# Tuning a minibinder against an Azonexus STY0301 family protein

The target is a STY0301 family protein from Azonexus, and the sequence used here may represent just one domain of it.

Target sequence: MVKPALPQLALVALLATTGCSAQAEPVACPPSIAVSETLSDAAPEPWTARYDKASRNLAGVGFFDGHPDEQRSLAPSSDSGGRNSVATWKFGSNPAPVWLSCRYQDSAVTLTRPLPANYRECRVSQGPGGIIRGIDCR

The binder is an 85-residue miniprotein that meets the target with its second and third helices.

Starting design: MENLDFDKVDFEKLVKSLKKFIEEKGVEDDKLRSAVKWAEEKIEEKDEDGLEKARRQLKYLLKQRFKSNNSIIKDFIKEFKKHEQ

Folding the sequences together gives this model.
């Protein structure tokens, strides 16, 4: 006595392992960051401090030869200027990694990271108002 | 920089003179100090690739300060050119 249940067939081969190609992430700064500020010392009497978060937009891009704490900021090799400009950094061969640095409007916070790879050049495009449009490294 | 040709200047003498000038005048310019320190280190290490990067940064900063009418940097350039002759 048996139920007629069926199934099946299960075959599948969905194996699309065509080789893992880990695509390098595009080089980009976060377009904005959320920051909060606090007093370093207590508010003086009779004042009380009130804190809100703020969003700060990307305002600049730079590159360093090695970690930014060493303050070895790289000068751009060229800058077209104008309302729509491209600044280019040519790195050449580097014994230390190049670090990307992102600066934000009205904030002392910067975001920094090493560039992944032996990029030899980066171009930073800006539009009107100094808006960073993109970073293209190769 | 008016009348200073970075391609012909003795860069090691420029760096030494600028270091002394910064110290004597008490120049409060952290980026300029860092660039001078970087150039000095690469001169001592005889690292030609690193020195080229430090030279380009120092040239960039001096041009920027000169364009912004920084009187201290303008004075340095005048005095350096006198002694370079």
């Amino acid at each position: 006595m048996v139920k007629p249940a069926l199934p099946q067939l299960a075959l599948v081969a969905l194996l699309a392992t065509t080789g893992c190609s880990a695509q390098a992430e595009p080089v980009a700064c976060p377009p904005s960051i959320a920051v909060s500020e606090t007093l370093s010392d207590a508010a003086p009497e009779p004042w009380t401090a009130r804190y809100d978060k703020a969003s700060r937009n990307l305002a600049g891009v730079g590159f360093f030869d090695g970690h930014p704490d060493e303050q070895r900021s790289l000068a751009p090799s060229s800058d077209s200027g104008g309302r729509n400009s491209v600044a280019t950094w040519k790195f050449g061969s580097n014994p230390a990694p190049v670090w990307l640095s992102c600066r934000y409007q009205d904030s002392a916070v910067t975001l920094t990271r090493p560039l992944p790879a032996n990029y030899r050049e980066c171009r930073v495009s800006q539009g009107p108002g100094g808006i960073i449009r993109g970073i293209d490294c190769r | 920089m008016e009348n200073l040709d970075f391609d012909k200047v003795d860069f090691e003498k420029l760096v030494k003179s600028l270091k002394k000038f910064i110290e004597e005048k008490g120049v409060e310019d952290d980026k300029l100090r860092s660039a001078v320190k970087w150039a000095e280190e690469k001169i001592e290490e005889k690292d030609e690739d690193g020195l080229e990067k430090a030279r380009r940064q120092l040239k960039y900063l001096l041009k920027q300060r000169f364009k912004s009418n920084n009187s201290i940097i303008k004075d340095f350039i005048k005095e350096f050119k006198k002694h370079e002759q």

The site on the target consists mostly of loops: a continuous stretch of Gln71, Arg72, Ser73, Leu74, Ala75 and Pro76, together with Asn94. Asp65 and Asp79 lie in strands.

All structures and outcomes here are computed predictions, untested by experiment. Every substitution is in the binder, and each mutant is built from and compared with the reference, the best design up to that point.

## p.Ser71Lys and p.His83Glu

What happens when two positions in helix 4 take on charged side chains? The mutant ranks about level with the starting design, which remains the reference.

Neither position keeps a steady contact with the target, before or after the change. The new lysine and glutamate have no partner across the interface, which probably explains the lack of effect.

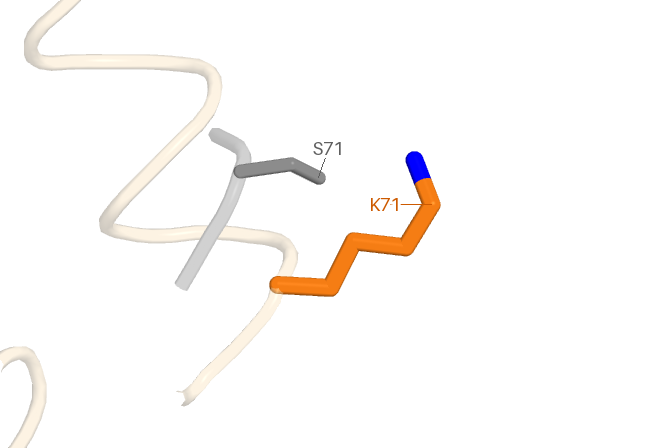
The p.Ser71Lys substitution, with no target residue near enough to draw; close-ups show old side chains in gray, new ones in orange and target residues in blue. Each close-up shows one of several predicted models, with close polar atoms joined by dashes; the text goes by what most predictions agree on, which may be fewer bonds.

## p.Glu41Tyr and p.Arg56Gln

How does the binder fare with tyrosine at 41 in helix 2 and glutamine at 56 in helix 3? It comes out far behind in the prediction, and both substitutions are dropped.

In the reference, Glu41 forms a salt bridge with the target's Arg72, and Arg56 makes a hydrogen bond to the target's Ser77. Tyrosine lacks the negative charge that a salt bridge with arginine requires, and glutamine has a shorter reach than arginine. The mutant cannot be placed reliably on the target, so its contacts are unknown, and either change could be responsible.

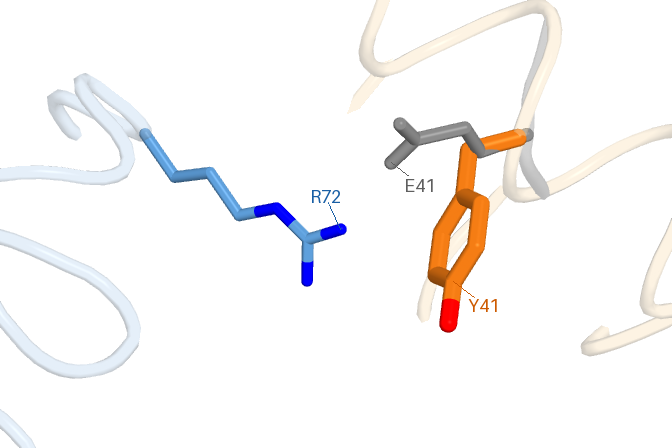
The p.Glu41Tyr substitution beside target Arg72, with the mutant overlaid on the reference pose.

## p.Glu41Trp and p.Lys53Asn

What about tryptophan at 41, paired with asparagine at 53 in helix 3? Predicted binding is much worse, so the reference stands.

The binder's Lys53 does several jobs on the target: it forms a salt bridge with Asp65, rests against Leu74 and donates a hydrogen bond to Asn94. Asparagine is neutral and considerably shorter, while tryptophan at 41 offers the target's Arg72 no countercharge. Losing both charge pairs may be why no dependable binding arrangement emerges.

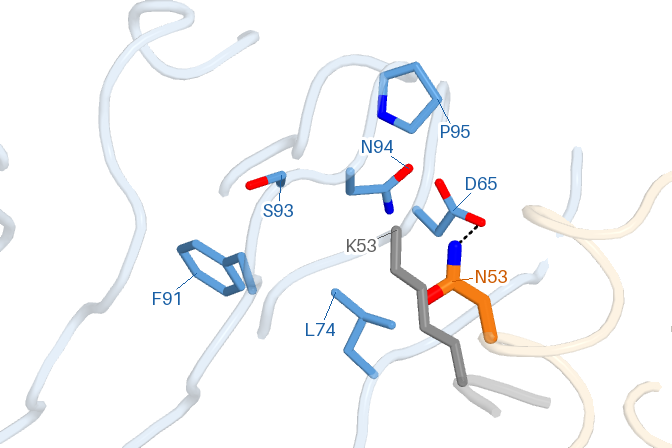
The p.Lys53Asn substitution among target residues including Asp65, Leu74 and Asn94.

## p.Trp38His and p.Gln57Asn

What do smaller relatives do at 38 in helix 2 and 57 in helix 3? The mutant ranks far lower and is set aside.

The binder's Trp38 lies against the target's Asp65 and Arg72, and a broad aromatic ring is a good companion for arginine's flat, charged end. The binder's Gln57 touches the target's Ser73 and makes a hydrogen bond to the backbone of its Ala75. Histidine covers less surface and asparagine is one carbon shorter, so either could fall short of its partners. The mutant's placement is too uncertain to tell which.

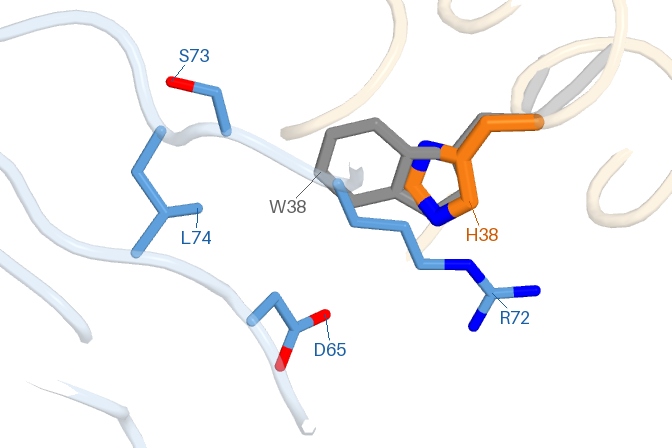
The p.Trp38His substitution near target Asp65, Arg72, Ser73 and Leu74, overlaid on the reference pose.

## p.Trp38Tyr and p.Glu41Tyr

How does a pair of tyrosines in helix 2 compare? It is markedly inferior by the score, and neither is kept.

Both original residues engage the target's Arg72, Trp38 through packing and Glu41 through charge. The mutant shrinks the ring and removes the charge, and its position on the target becomes doubtful. Aromatic character alone does not seem to replace this combination.

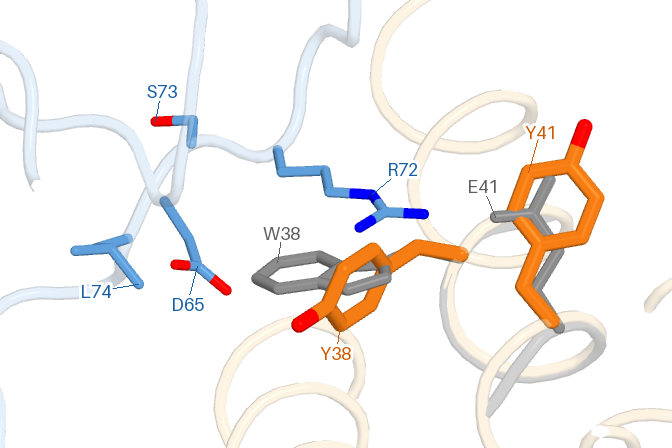
The p.Trp38Tyr and p.Glu41Tyr substitutions near target Asp65, Arg72, Ser73 and Leu74, overlaid on the reference pose.

## p.Glu41Lys and p.Lys42Arg

What follows from lysine at 41 and arginine next door at 42? This mutant falls far behind in the prediction, leaving the reference as it is.

The binder's Lys42 already puts a positive charge close to the target's Arg72. Arginine preserves that charge, and lysine at 41 replaces the salt-bridge partner with yet another positive group. Repulsion is a plausible cause, although there is no trustworthy model of the complex to confirm it.

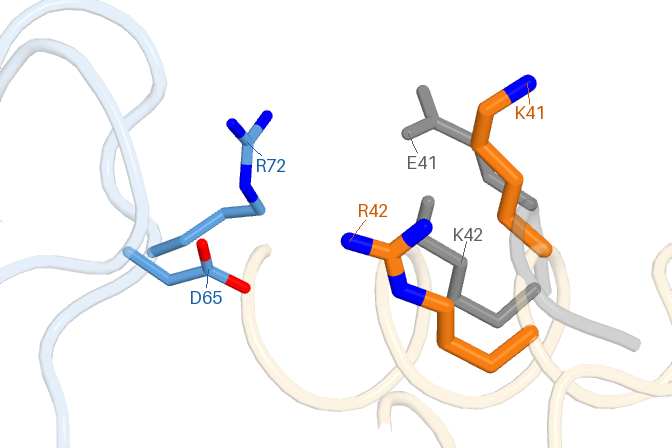
The p.Glu41Lys and p.Lys42Arg substitutions with target Asp65 and Arg72.

## p.Gln57Arg

What does arginine at 57 do on its own? The ranking is essentially unchanged, and the substitution is not adopted.

Like the glutamine it replaces, Arg57 sits against the target's Ser73, but the hydrogen bond to the backbone of target Ala75 disappears. That bond appears dispensable, at least when a long side chain keeps contact with the loop.

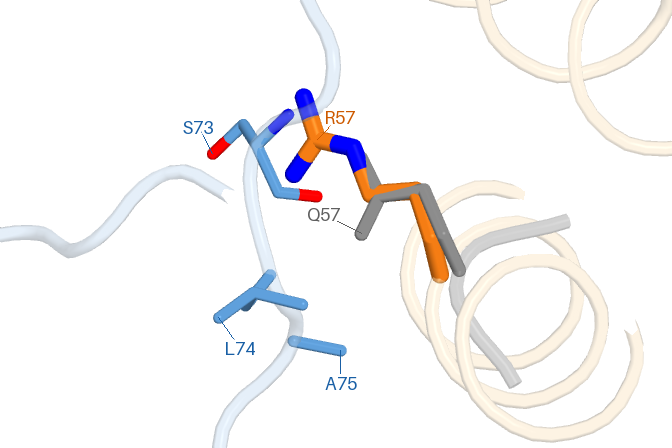
The p.Gln57Arg substitution beside target Ser73, Leu74 and Ala75.

## p.Arg56Gln and p.Gln57Arg

What if the neighboring arginine and glutamine in helix 3 trade places? The mutant ranks higher and becomes the reference, carrying both substitutions forward.

Position 56 gives up its hydrogen bond to the target's Ser77, and the new glutamine only grazes target Ala75. Arg57 again rests on the target's Ser73, and now also forms a hydrogen bond to that residue's backbone. Since p.Gln57Arg alone makes no difference, p.Arg56Gln matters in this setting, perhaps by letting Arg57 settle without another positive charge beside it. The tolerance for Gln56 also points to position 41 as the likelier culprit in the earlier pairing with p.Glu41Tyr.

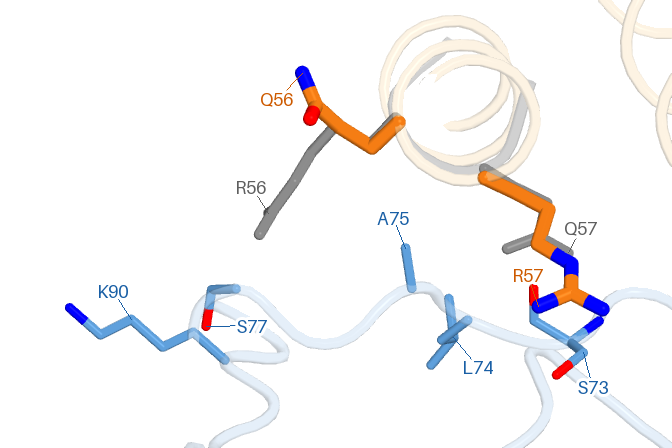
The p.Arg56Gln and p.Gln57Arg substitutions near target Ser73, Leu74, Ala75, Ser77 and Lys90.

## p.Asp49His

How does histidine compare with aspartate at 49 in helix 3? The two are roughly tied in the prediction, so Asp49 stays.

The aspartate makes only a glancing contact with the target's Asn94, and the histidine has no lasting contact at all. There seems to be little to lose at this edge of the interface.

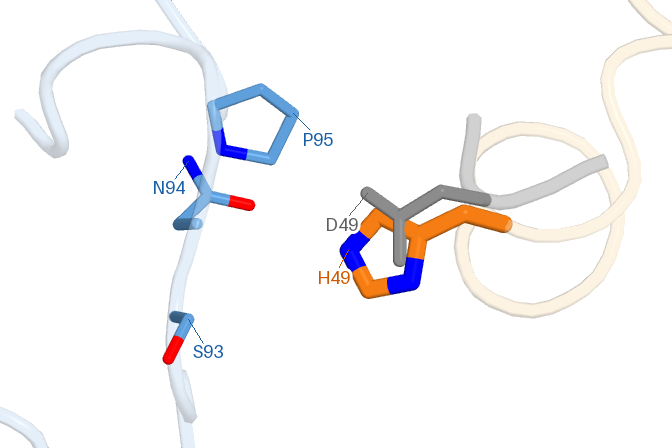
The p.Asp49His substitution near target Ser93, Asn94 and Pro95.

## p.Lys53Asp

What is the effect of reversing the charge at 53? The mutant is predicted to bind far worse and is discarded.

In the current reference, Lys53 lies along the target's Asp65 and Leu74 and forms a salt bridge with the former. Aspartate would bring a negative charge toward Asp65, and it lacks the long hydrocarbon stem that suits Leu74. This single substitution is enough to leave the binder's placement unresolved, though it does not separate the effects of charge and length.

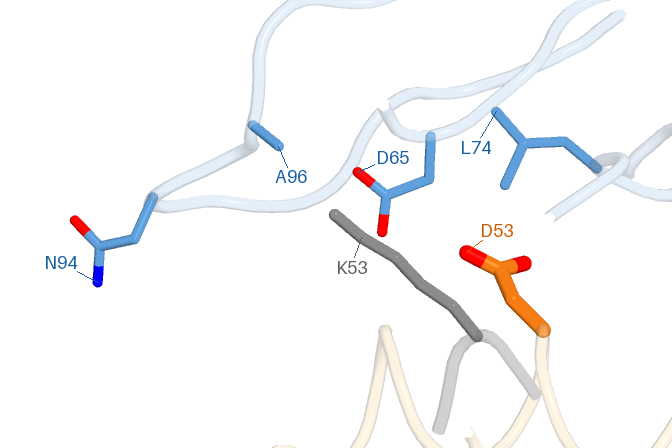
The p.Lys53Asp substitution with target Asp65, Leu74, Asn94 and Ala96.

## p.Asp49Ser and p.Tyr60Met

Where do serine at 49 and methionine at 60, both in helix 3, leave the design? It ranks much lower, and the reference is retained.

The binder's Tyr60 covers the target's Ala75 and Pro76. Aromatic rings often stack well on proline, whereas flexible methionine has no flat face to offer. The mutant yields no convincing complex to inspect. Because position 49 barely meets the target's Asn94 and accepts histidine, the missing ring is the stronger suspect.

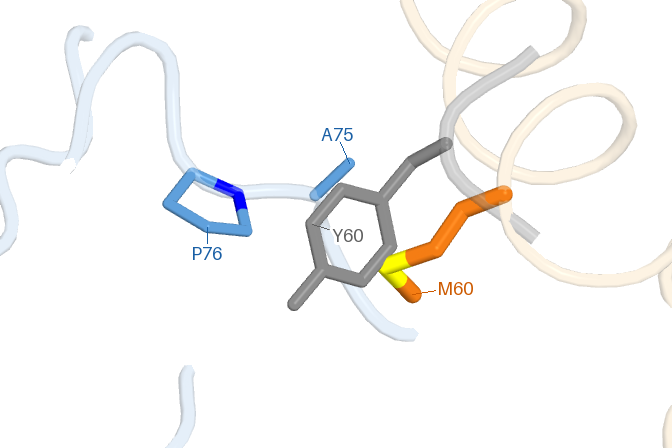
The p.Tyr60Met substitution beside target Ala75 and Pro76.

## p.Trp38Gln and p.Tyr60Leu

What happens with glutamine at 38 and leucine at 60? The prediction puts this mutant far behind, and it goes no further.

The binder loses both the ring over the target's Asp65 and Arg72 and the ring over its Ala75 and Pro76. Glutamine is polar and flexible, while leucine is hydrophobic but branched. Neither is likely to reproduce a broad, flat contact, but with the pose in doubt their separate costs are unknown.

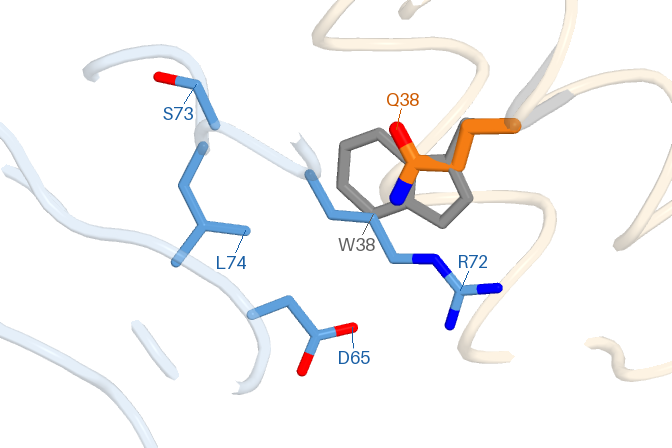
The p.Trp38Gln substitution near target Asp65, Arg72, Ser73 and Leu74, overlaid on the reference pose.

## p.Glu41Tyr and p.Lys53Ala

How does tyrosine at 41 combine with alanine at 53? By the score the pair is greatly inferior, and both are rejected.

Neither salt bridge, to target Arg72 or target Asp65, can form, and alanine's methyl group is probably too small to reach target Leu74. Again the binder has no reliable placement. Alanine adds no repelling charge, so merely removing these charge pairs and the lysine's packing may be enough to explain the drop.

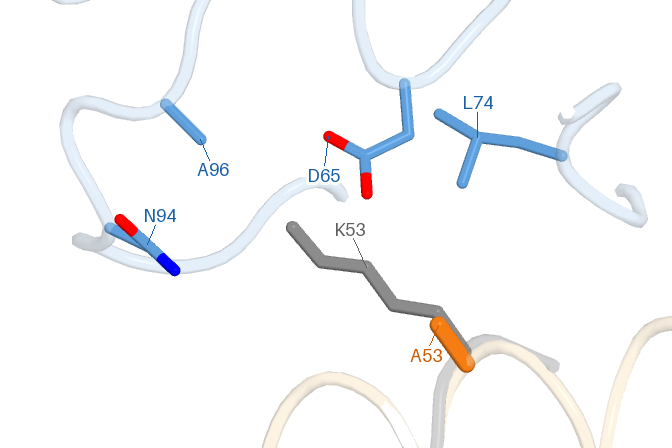
The p.Lys53Ala substitution near target Asp65, Leu74, Asn94 and Ala96, overlaid on the reference pose.

## p.Lys42Ala

What does alanine do at 42 in helix 2? This mutant comes out ahead in the prediction and takes over as the reference.

Lys42 holds a positive charge near the target's positive Arg72, whereas Ala42 makes no steady contact with the target. The gain most likely comes from relieving that repulsion, and alanine also sits comfortably in a helix. Removing an unfavorable neighbor can improve a design without adding any contact.

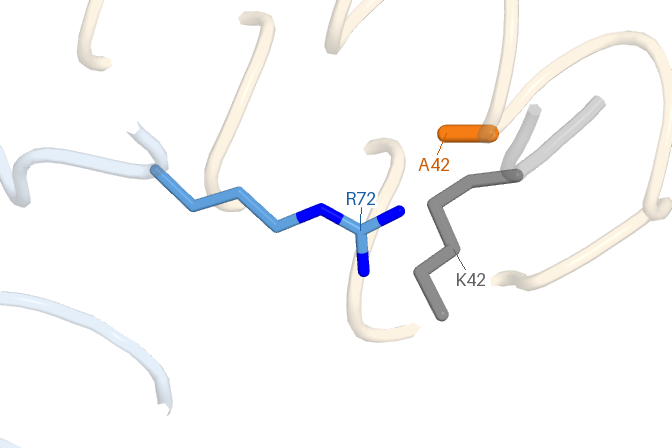
The p.Lys42Ala substitution with target Arg72.

## p.Arg57Thr

How does threonine at 57 measure up to arginine? The ranking hardly moves, and Arg57 remains.

The arginine rests on the target's Ser73 and makes a hydrogen bond to its backbone. Threonine loses the packing but forms hydrogen bonds to the backbone of both target Ser73 and Ala75. The trade appears even, suggesting that this loop accepts quite different polar side chains and needs no positive charge here.

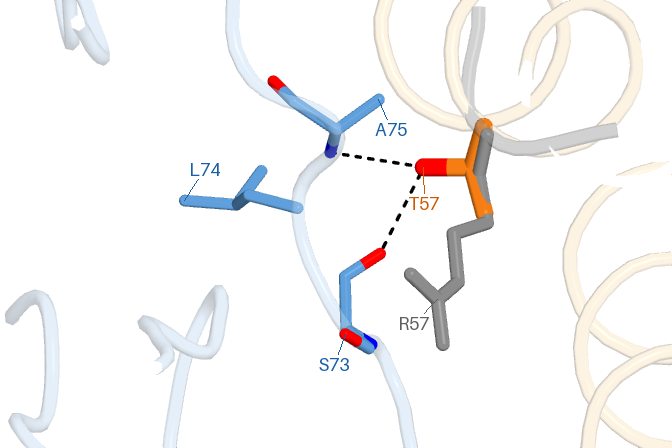
The p.Arg57Thr substitution beside target Ser73, Leu74 and Ala75.

## p.Ser34Ala and p.Leu58Ile

What comes of alanine at 34 in helix 2 and isoleucine at 58 in helix 3? The mutant is predicted to bind better, and both substitutions enter the reference.

Ser34 touches the target's Gln71 and forms a hydrogen bond with it, while Ala34 keeps only the packing. Position 58 has no steady target contact as either leucine or isoleucine. The contacts therefore do not explain the gain. Alanine may steady its helix or isoleucine may adjust the binder's internal packing, but neither is tested alone.

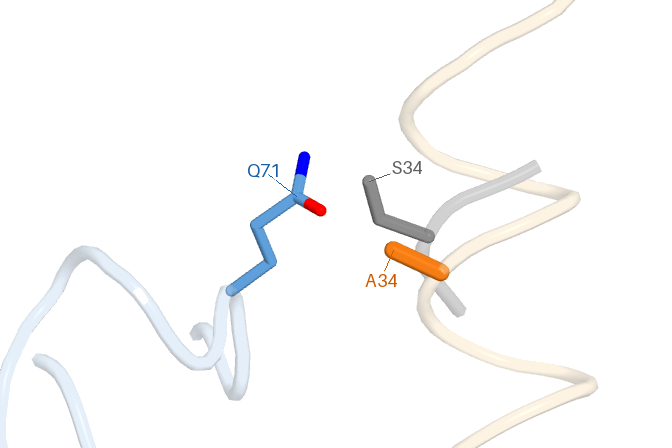
The p.Ser34Ala substitution beside target Gln71.

## What this target wants from a binder

The best design overall carries p.Ser34Ala, p.Lys42Ala, p.Arg56Gln, p.Gln57Arg and p.Leu58Ile. It ranks far higher than the starting design, and its interface is predicted with confidence.

Final design: MENLDFDKVDFEKLVKSLKKFIEEKGVEDDKLRAAVKWAEEAIEEKDEDGLEKARQRIKYLLKQRFKSNNSIIKDFIKEFKKHEQ

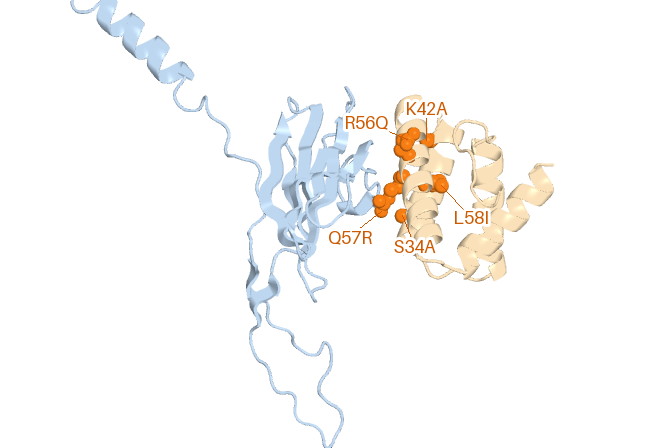
The whole final complex, with the target in pale blue, the binder in pale orange and the side chains that differ from the start as orange spheres.

The predictions favor complementary charges backed by aromatic packing. The clearest case is a long, positive side chain at binder position 53, where lysine pairs with target Asp65 and lies against target Leu74. They also favor glutamate at 41 opposite target Arg72, tryptophan at 38 over target Asp65 and Arg72, and tyrosine at 60 over target Ala75 and Pro76. Every mutant that alters one of these four positions ranks far lower, although only position 53 is changed by itself.

The surrounding positions allow more freedom. At 57, the predictions accept arginine or threonine, both able to form hydrogen bonds with the backbone of the target's loop, and with Arg57 they prefer glutamine to arginine at 56. Alanine at 34, alongside Ile58, suffices against target Gln71. The binder's Asp49 makes a hydrogen bond to target Asn94 in the final model, though histidine is tolerated there in an earlier design.

What the predictions disfavor is positive charge near the target's Arg72, a short or acidic side chain facing its Asp65 and Leu74, and, less certainly, anything smaller in place of the binder's Trp38 and Tyr60.